# A helical minibinder against bacterial ribosomal protein uL22

The starting design is a 73-residue minibinder that lays two helices against uL22, a protein of the bacterial large ribosomal subunit.

Target: MQATAKQTDIKMTPRKLRRVINEVRGKAAADAMRMLKFMPYFAARVVEHNLTAAIANAAQKFGGRAEELKITEIFADESVTLKRARPRAQGRMYKRFKRTSHLTIKLTKN

Starting design: SELAEDVREDARAIVHYPRGIGRELRRIARRGESVGDPENAKTLSSLFELLRSTIANFYRDSEELEEELAANQ

Backbone model:
């Protein structure tokens, strides 16, 4: 039994998310929530929010509780949002890319 | 560099987690509770694990930064 939550267009790099992700991968969801509470990074708030959503999805889908759920997959993907900067008075256009992230959390109950 | 930023963040976390442990111990004492109570033990264990992991990250990140500096000679 599996539940997933995905969040897109997170305004930070996957590197910052992975510092948090690596601490909680493979943990019981309840233990992960406890650890995330104490982390001082904004990325931890983002992961905490998405994990809360994944737990709620599990509760809705098959009645899972945080103590019964394990984080079996958690990863961040890089996403690039093309943004056009306003041209300055220069002889050529340049492209501006905004780096964002997608965060995916999968919870499994035995 | 990104490695230098990682080392700085590891160093900040090394200070942060012991302060959190102190706050939790004071909270436990203020409430008349025991560190052996299951929820208190889980909370403290989480903080100790985070501190231990952060120290390991600091050593790894510092070693990688030293390798980067040597490679740029």
């Amino acid at each position: 039994m599996q539940a997933t939550a995905k969040q897109t267009d997170i305004k930070m790099t996957p590197r910052k998310l992975r510092r948090v992700i690596n601490e909680v991968r493979g943990k019981a969801a309840a233990d992960a929530m406890r650890m995330l509470k104490f982390m001082p990074y904004f990325a931890a708030r983002v992961v905490e929010h998405n994990l809360t959503a994944a737990i709620a999805n599990a509760a809705q889908k098959f009645g899972g509780r945080a103590e019964e759920l394990k984080i079996t997959e958690i990863f961040a993907d890089e996403s690039v949002t093309l943004k056009r900067a306003r041209p300055r008075a220069q002889g050529r256009m340049y492209k501006r890319f905004k780096r964002t992230s997608h965060l995916t959390i999968k919870l499994t109950k035995n | 560099s990104e490695l230098a930023e990682d080392v700085r963040e590891d160093a900040r976390a090394i200070v942060h987690y012991p302060r959190g442990i102190g706050r939790e111990l004071r909270r436990i004492a203020r409430r008349g509770e025991s560190v052996g109570d299951p929820e208190n033990a889980k909370t403290l264990s989480s903080l100790f694990e985070l501190l231990r992991s952060t120290i390991a990250n600091f050593y790894r990140d510092s070693e990688e930064l030293e390798e980067e500096l040597a490679a740029n000679q």

The binder's first helix presents Glu2, Asp6, Glu9 and Asp10 to the target's Arg15 and Arg19, while His16 and Tyr17 rest against target Pro40, in a loop. Its second helix covers the target's Arg34, Met35, Phe38 and Met39 and makes polar contacts with Glu23 and Lys27. All structures and changes in binding described here are computed, not measured.

Each variant is compared with the reference, the best design up to that point.

## 1. Arginine in place of Leu50

With arginine at binder position 50, the target is predicted to be engaged far worse than by the reference. The leucine lies against the target's Glu23, Met35 and Met39, whereas the variant cannot be placed reliably. A long, charged side chain probably suits this largely nonpolar patch poorly. Leucine stays.

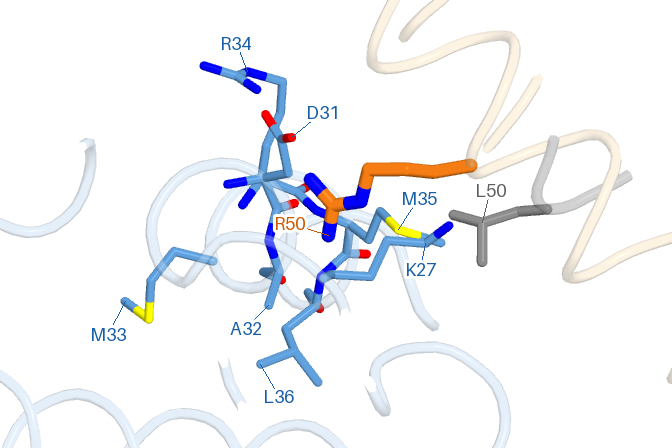
Arginine (orange) in place of Leu50 (gray), overlaid on the reference pose, with target residues including Lys27, Arg34 and Met35 in blue. Throughout, dashed lines are the polar contacts of just the one model drawn; the text counts only contacts that most of the models share.

## 2. Arginine in place of Ser53

Computationally, the binder carrying Arg53 binds less well than the reference. The serine hydrogen-bonds to target Glu23. Arginine forms a salt bridge there and bonds to the backbone of target Asn22, while binder Leu50 loses touch with Glu23. The contacts, mostly gains, do not explain the setback. Serine is kept.

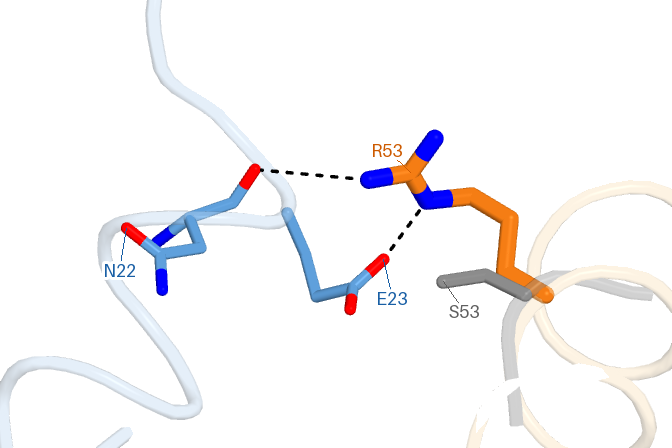
Arginine in place of Ser53, with target Asn22 and Glu23.

## 3. Alanine in place of Leu47

Alanine at position 47 lowers the predicted affinity. Both side chains touch target Phe38, and binder Tyr17 now reaches that ring too, but a lone methyl group presumably covers it less fully than leucine does. The reference stands.

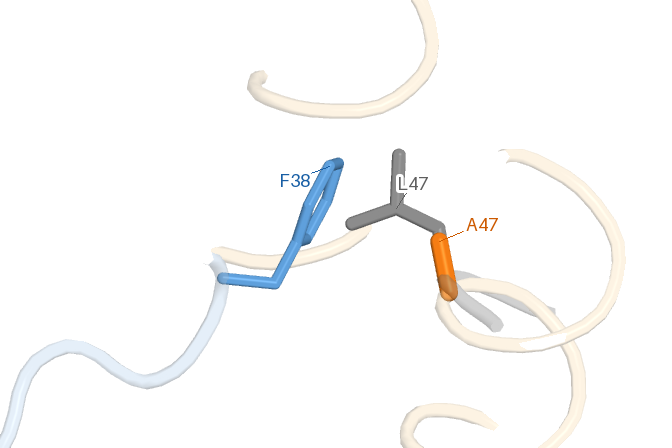
Alanine in place of Leu47, with target Phe38.

## 4. Phenylalanine in place of Leu50

Of the reference and the Phe50 variant, the better predicted binder is the reference, by a wide margin. Leucine's fit against target Glu23, Met35 and Met39 gives way to an uncertain binding mode. Nonpolar character alone seems insufficient, and the rigid ring may be too bulky. The substitution is dropped.

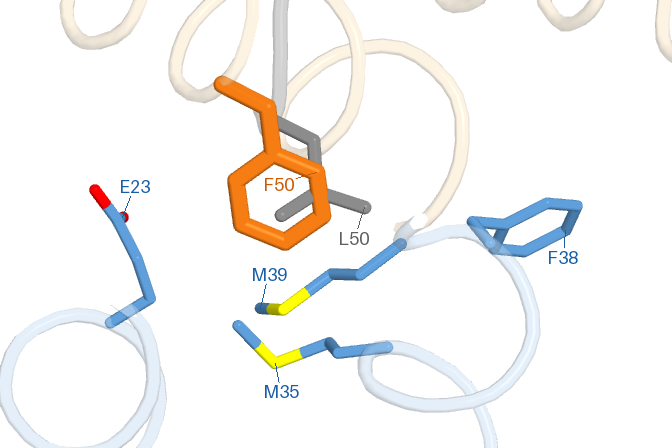
Phenylalanine in place of Leu50, with target Glu23, Met35, Phe38 and Met39.

## 5. Leucine in place of Glu9

Leucine at position 9 is expected to leave the binder holding the target more tightly. A salt bridge to target Arg19 becomes a packing contact with the same residue. Arginine offers a hydrocarbon stem as well as a charge, and with other binder carboxylates already nearby, a nonpolar neighbor may be worth more than another acid. Elsewhere, target Glu23 gains a hydrogen bond from binder Asn57 and loses contact with Leu50. This variant becomes the reference.

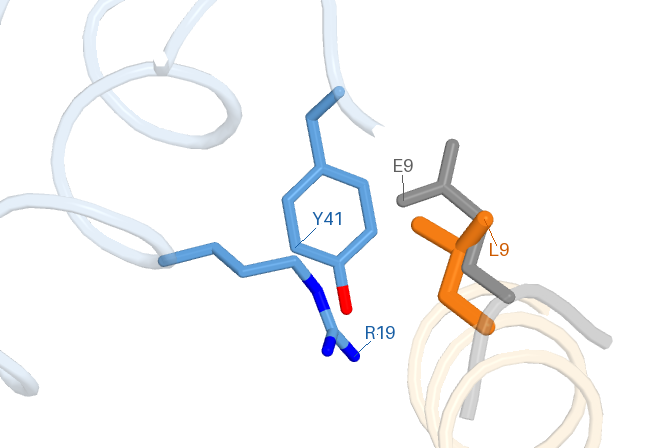
Leucine in place of Glu9, with target Arg19 and Tyr41.

## 6. Arginine in place of Asp10

According to the prediction, Arg10 makes the binder worse at holding the target. The aspartate pairs with target Arg19, while the arginine finds no lasting partner. The missing salt bridge is the likely cost, and aspartate remains.

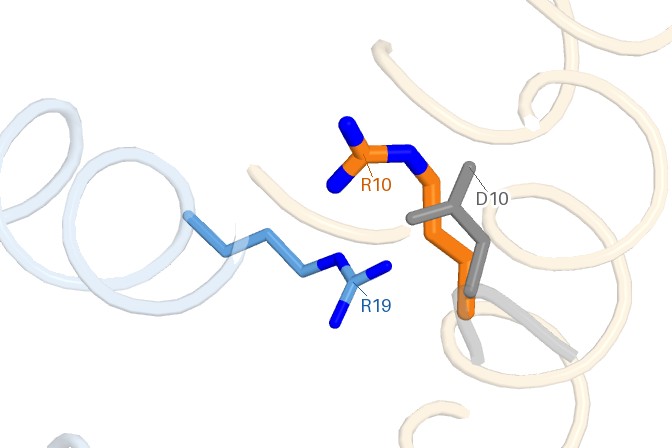
Arginine in place of Asp10, with target Arg19.

## 7. Phenylalanine in place of Tyr17

With Phe17 present, modelled binding is far weaker than that of the reference. The ring keeps tyrosine's contacts with target Phe38 and Pro40 and adds Met39, but binder Asp6 loses its salt bridge to target Arg19. Removing the hydroxyl may alter how the first helix sits, though the local contacts do not account for so large a loss. Tyrosine is retained.

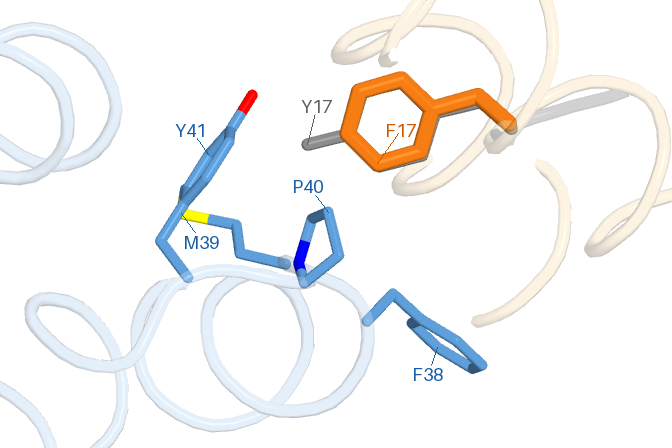
Phenylalanine in place of Tyr17, with target Phe38, Met39, Pro40 and Tyr41.

## 8. Lysine in place of Asp6

The binder carrying Lys6 compares unfavorably with the reference in computed binding. Aspartate bridges both Arg15 and Arg19 of the target; lysine only grazes Arg19. Reversing the charge removes both pairings and probably adds repulsion. Aspartate stays.

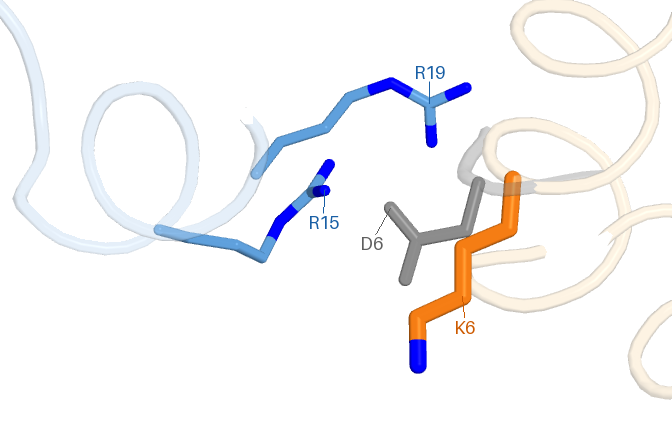
Lysine in place of Asp6, with target Arg15 and Arg19.

## 9. Tyrosine in place of Leu3

Tyrosine at position 3 leaves the predicted affinity about level. Either side chain merely brushes target Arg15, suggesting that the position is too peripheral to matter much. The reference is unchanged.

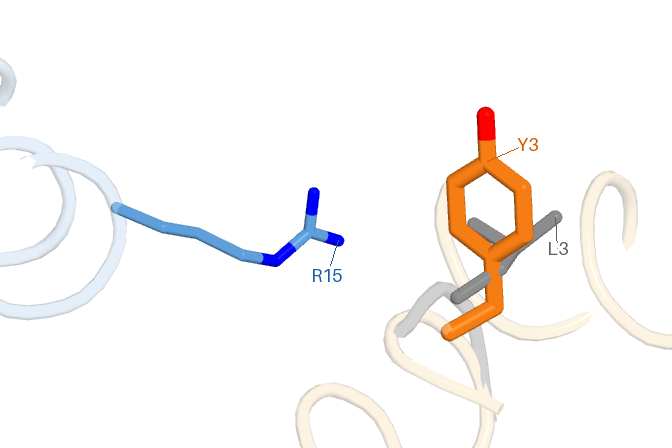
Tyrosine in place of Leu3, with target Arg15.

## 10. Tyrosine in place of Glu2

Between the reference and the Tyr2 variant, neither is clearly the better predicted binder. Tyrosine gives up the salt bridge to target Arg15 but preserves the packing and a backbone hydrogen bond with it. An ion pair at the helix tip, probably well solvated, may contribute little. Glutamate is kept.

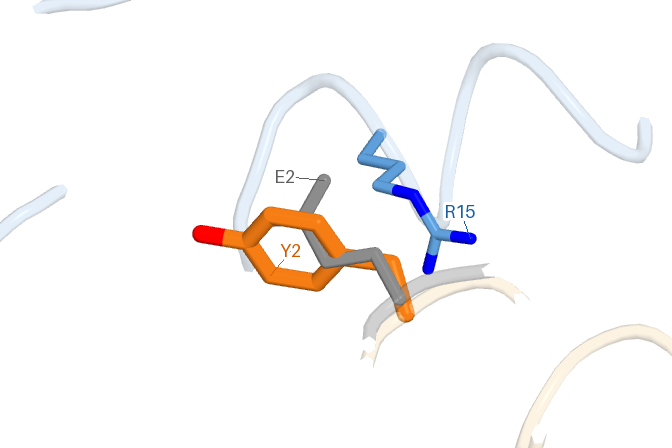
Tyrosine in place of Glu2, with target Arg15.

## 11. Aspartate in place of Glu49

Aspartate at position 49 is expected to leave binding about as tight as before. Glutamate pairs with target Lys27 and leans on Met35, while the shorter aspartate scarcely reaches Lys27. Those contacts appear dispensable, but the substitution is not adopted.

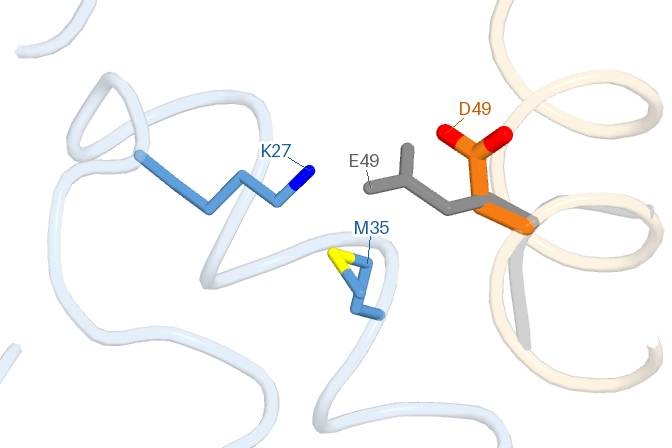
Aspartate in place of Glu49, with target Lys27 and Met35.

## 12. Leucine in place of Asp10

By prediction, Leu10 makes the binder much worse at holding the target. The salt bridge to target Arg19 disappears with no stable replacement, the binder shifts, and its Leu9 also parts from Arg19. Since arginine fares poorly here too, the carboxylate probably helps position the helix. The reference keeps Asp10.

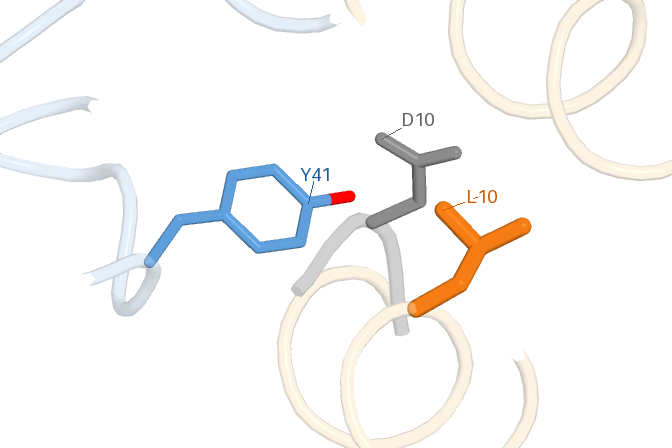
Leucine in place of Asp10, with the reference binder overlaid on the new pose and target Tyr41 shown.

## 13. Alanine in place of Asn57

With Ala57 in place, the target is predicted to be engaged about as well as by the reference. The hydrogen bond to target Glu23 is lost, and alanine makes no persistent contact. Binder Ser53 also bonds to Glu23, which may make the asparagine redundant. The reference stands.

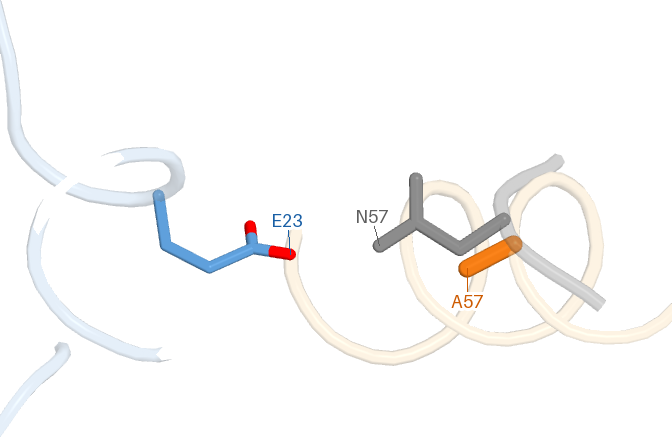
Alanine in place of Asn57, with target Glu23.

## 14. Valine in place of Leu47

Computationally, the binder carrying Val47 binds comparably to the reference. Valine still meets target Phe38, and binder Leu50 regains contact with target Glu23. A branched aliphatic group apparently supplies enough cover for the ring where alanine does not. Leucine is retained.

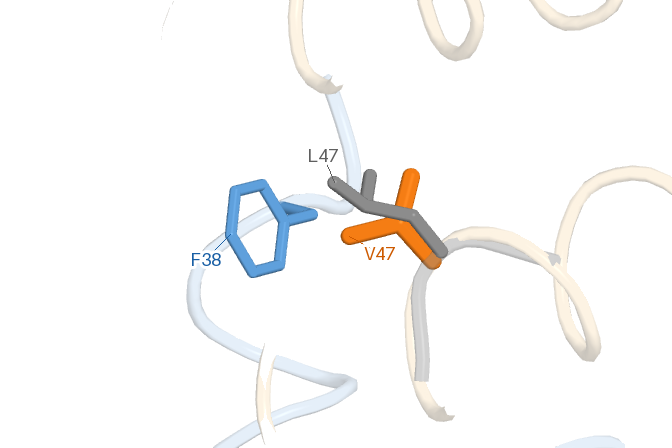
Valine in place of Leu47, with target Phe38.

## 15. Phenylalanine in place of Leu50, alongside Leu9

Phenylalanine at position 50, now in the design carrying Leu9, sharply lowers the predicted affinity. The reference's Leu50 nestles against target Met35 and Met39, while the variant again has no dependable placement. The repeat supports a limit on size or shape here. Leucine stays.

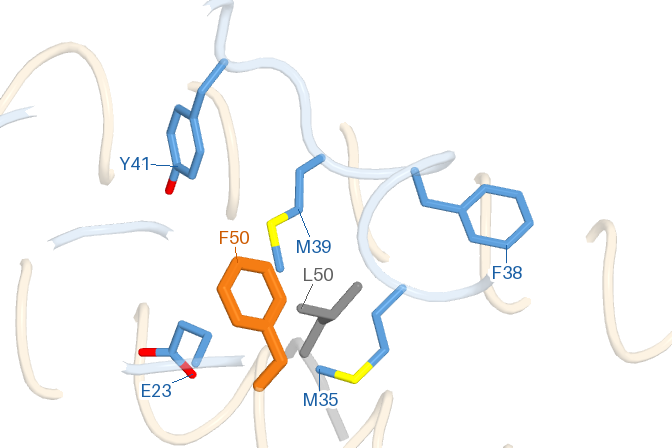
Phenylalanine in place of Leu50, with target Glu23, Met35, Phe38, Met39 and Tyr41.

## 16. Threonine in place of Ser46

Of the reference and the Thr46 variant, the prediction favors neither. Threonine keeps serine's contact with target Arg34 and adds Met35, which binder Glu49 no longer touches. The gain and loss may cancel, and serine remains.

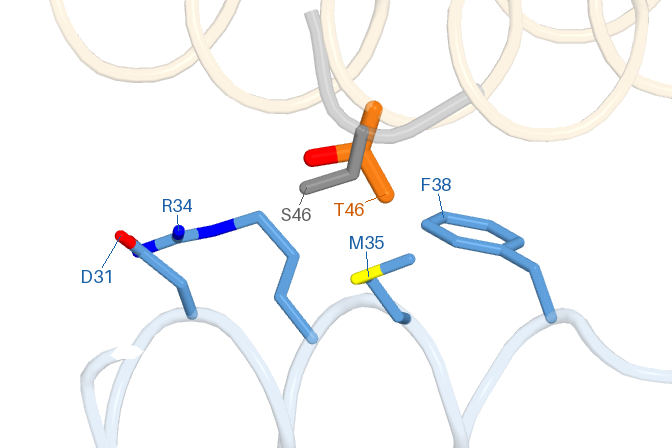
Threonine in place of Ser46, with target Asp31, Arg34, Met35 and Phe38.

## 17. Leucine in place of Lys42

Leucine at position 42 is expected to tighten binding. Lysine lies against target Arg34, bringing two positive charges close together. Leucine preserves the packing without the charge, and relief of that repulsion probably explains the gain. Binder Glu49 loses contact with target Met35. This variant becomes the reference.

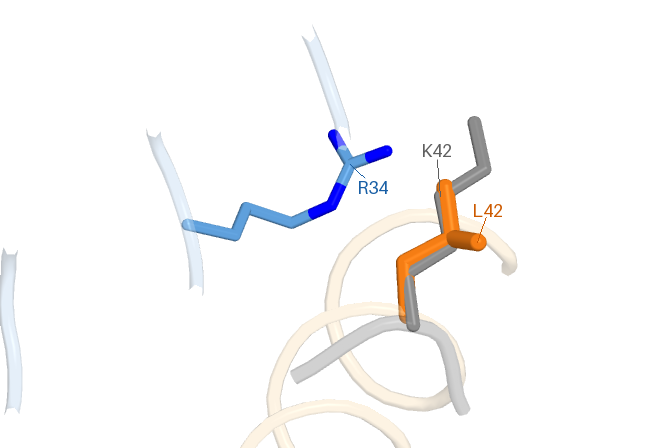
Leucine in place of Lys42, with target Arg34.

## What uL22 asks of a binder

The best design overall carries leucine in place of both Glu9 and Lys42. It is predicted to bind far better than the starting design, and its interface is modelled with confidence.

Final design: SELAEDVRLDARAIVHYPRGIGRELRRIARRGESVGDPENALTLSSLFELLRSTIANFYRDSEELEEELAANQ

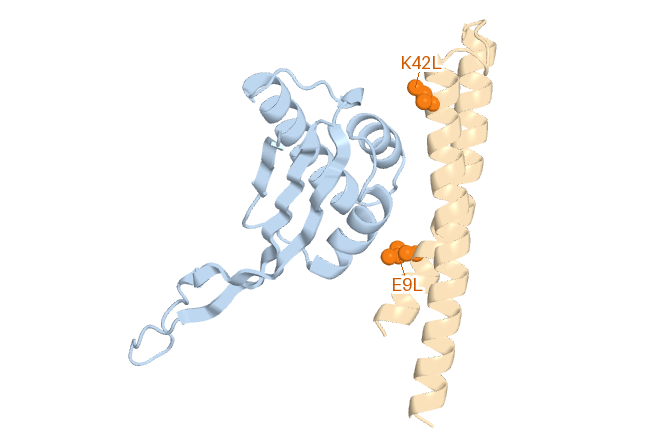
The final complex, with the target pale blue, the binder pale orange and the substituted Leu9 and Leu42 as orange spheres.

Around the target's arginines, the predictions favor a mix of charge pairing and nonpolar contact. Binder Asp6 and Asp10 supply the acids for Arg15 and Arg19, while leucines at positions 9 and 42 lie against Arg19 and Arg34 respectively. Placement matters: exchanging an acid for leucine helps at position 9 and is very costly at position 10.

Across the target's Met35, Phe38, Met39 and Pro40, the predictions favor leucine at binder position 50, leucine or valine at 47, and tyrosine at 17. Serine at 53 suits target Glu23. Positions 2, 3, 46, 49 and 57 each tolerate the one substitution tried, without benefit.

The predictions argue against positive charge at binder positions 6, 10, 42, 50 and 53, phenylalanine at 17 or 50, and trimming position 47 to alanine.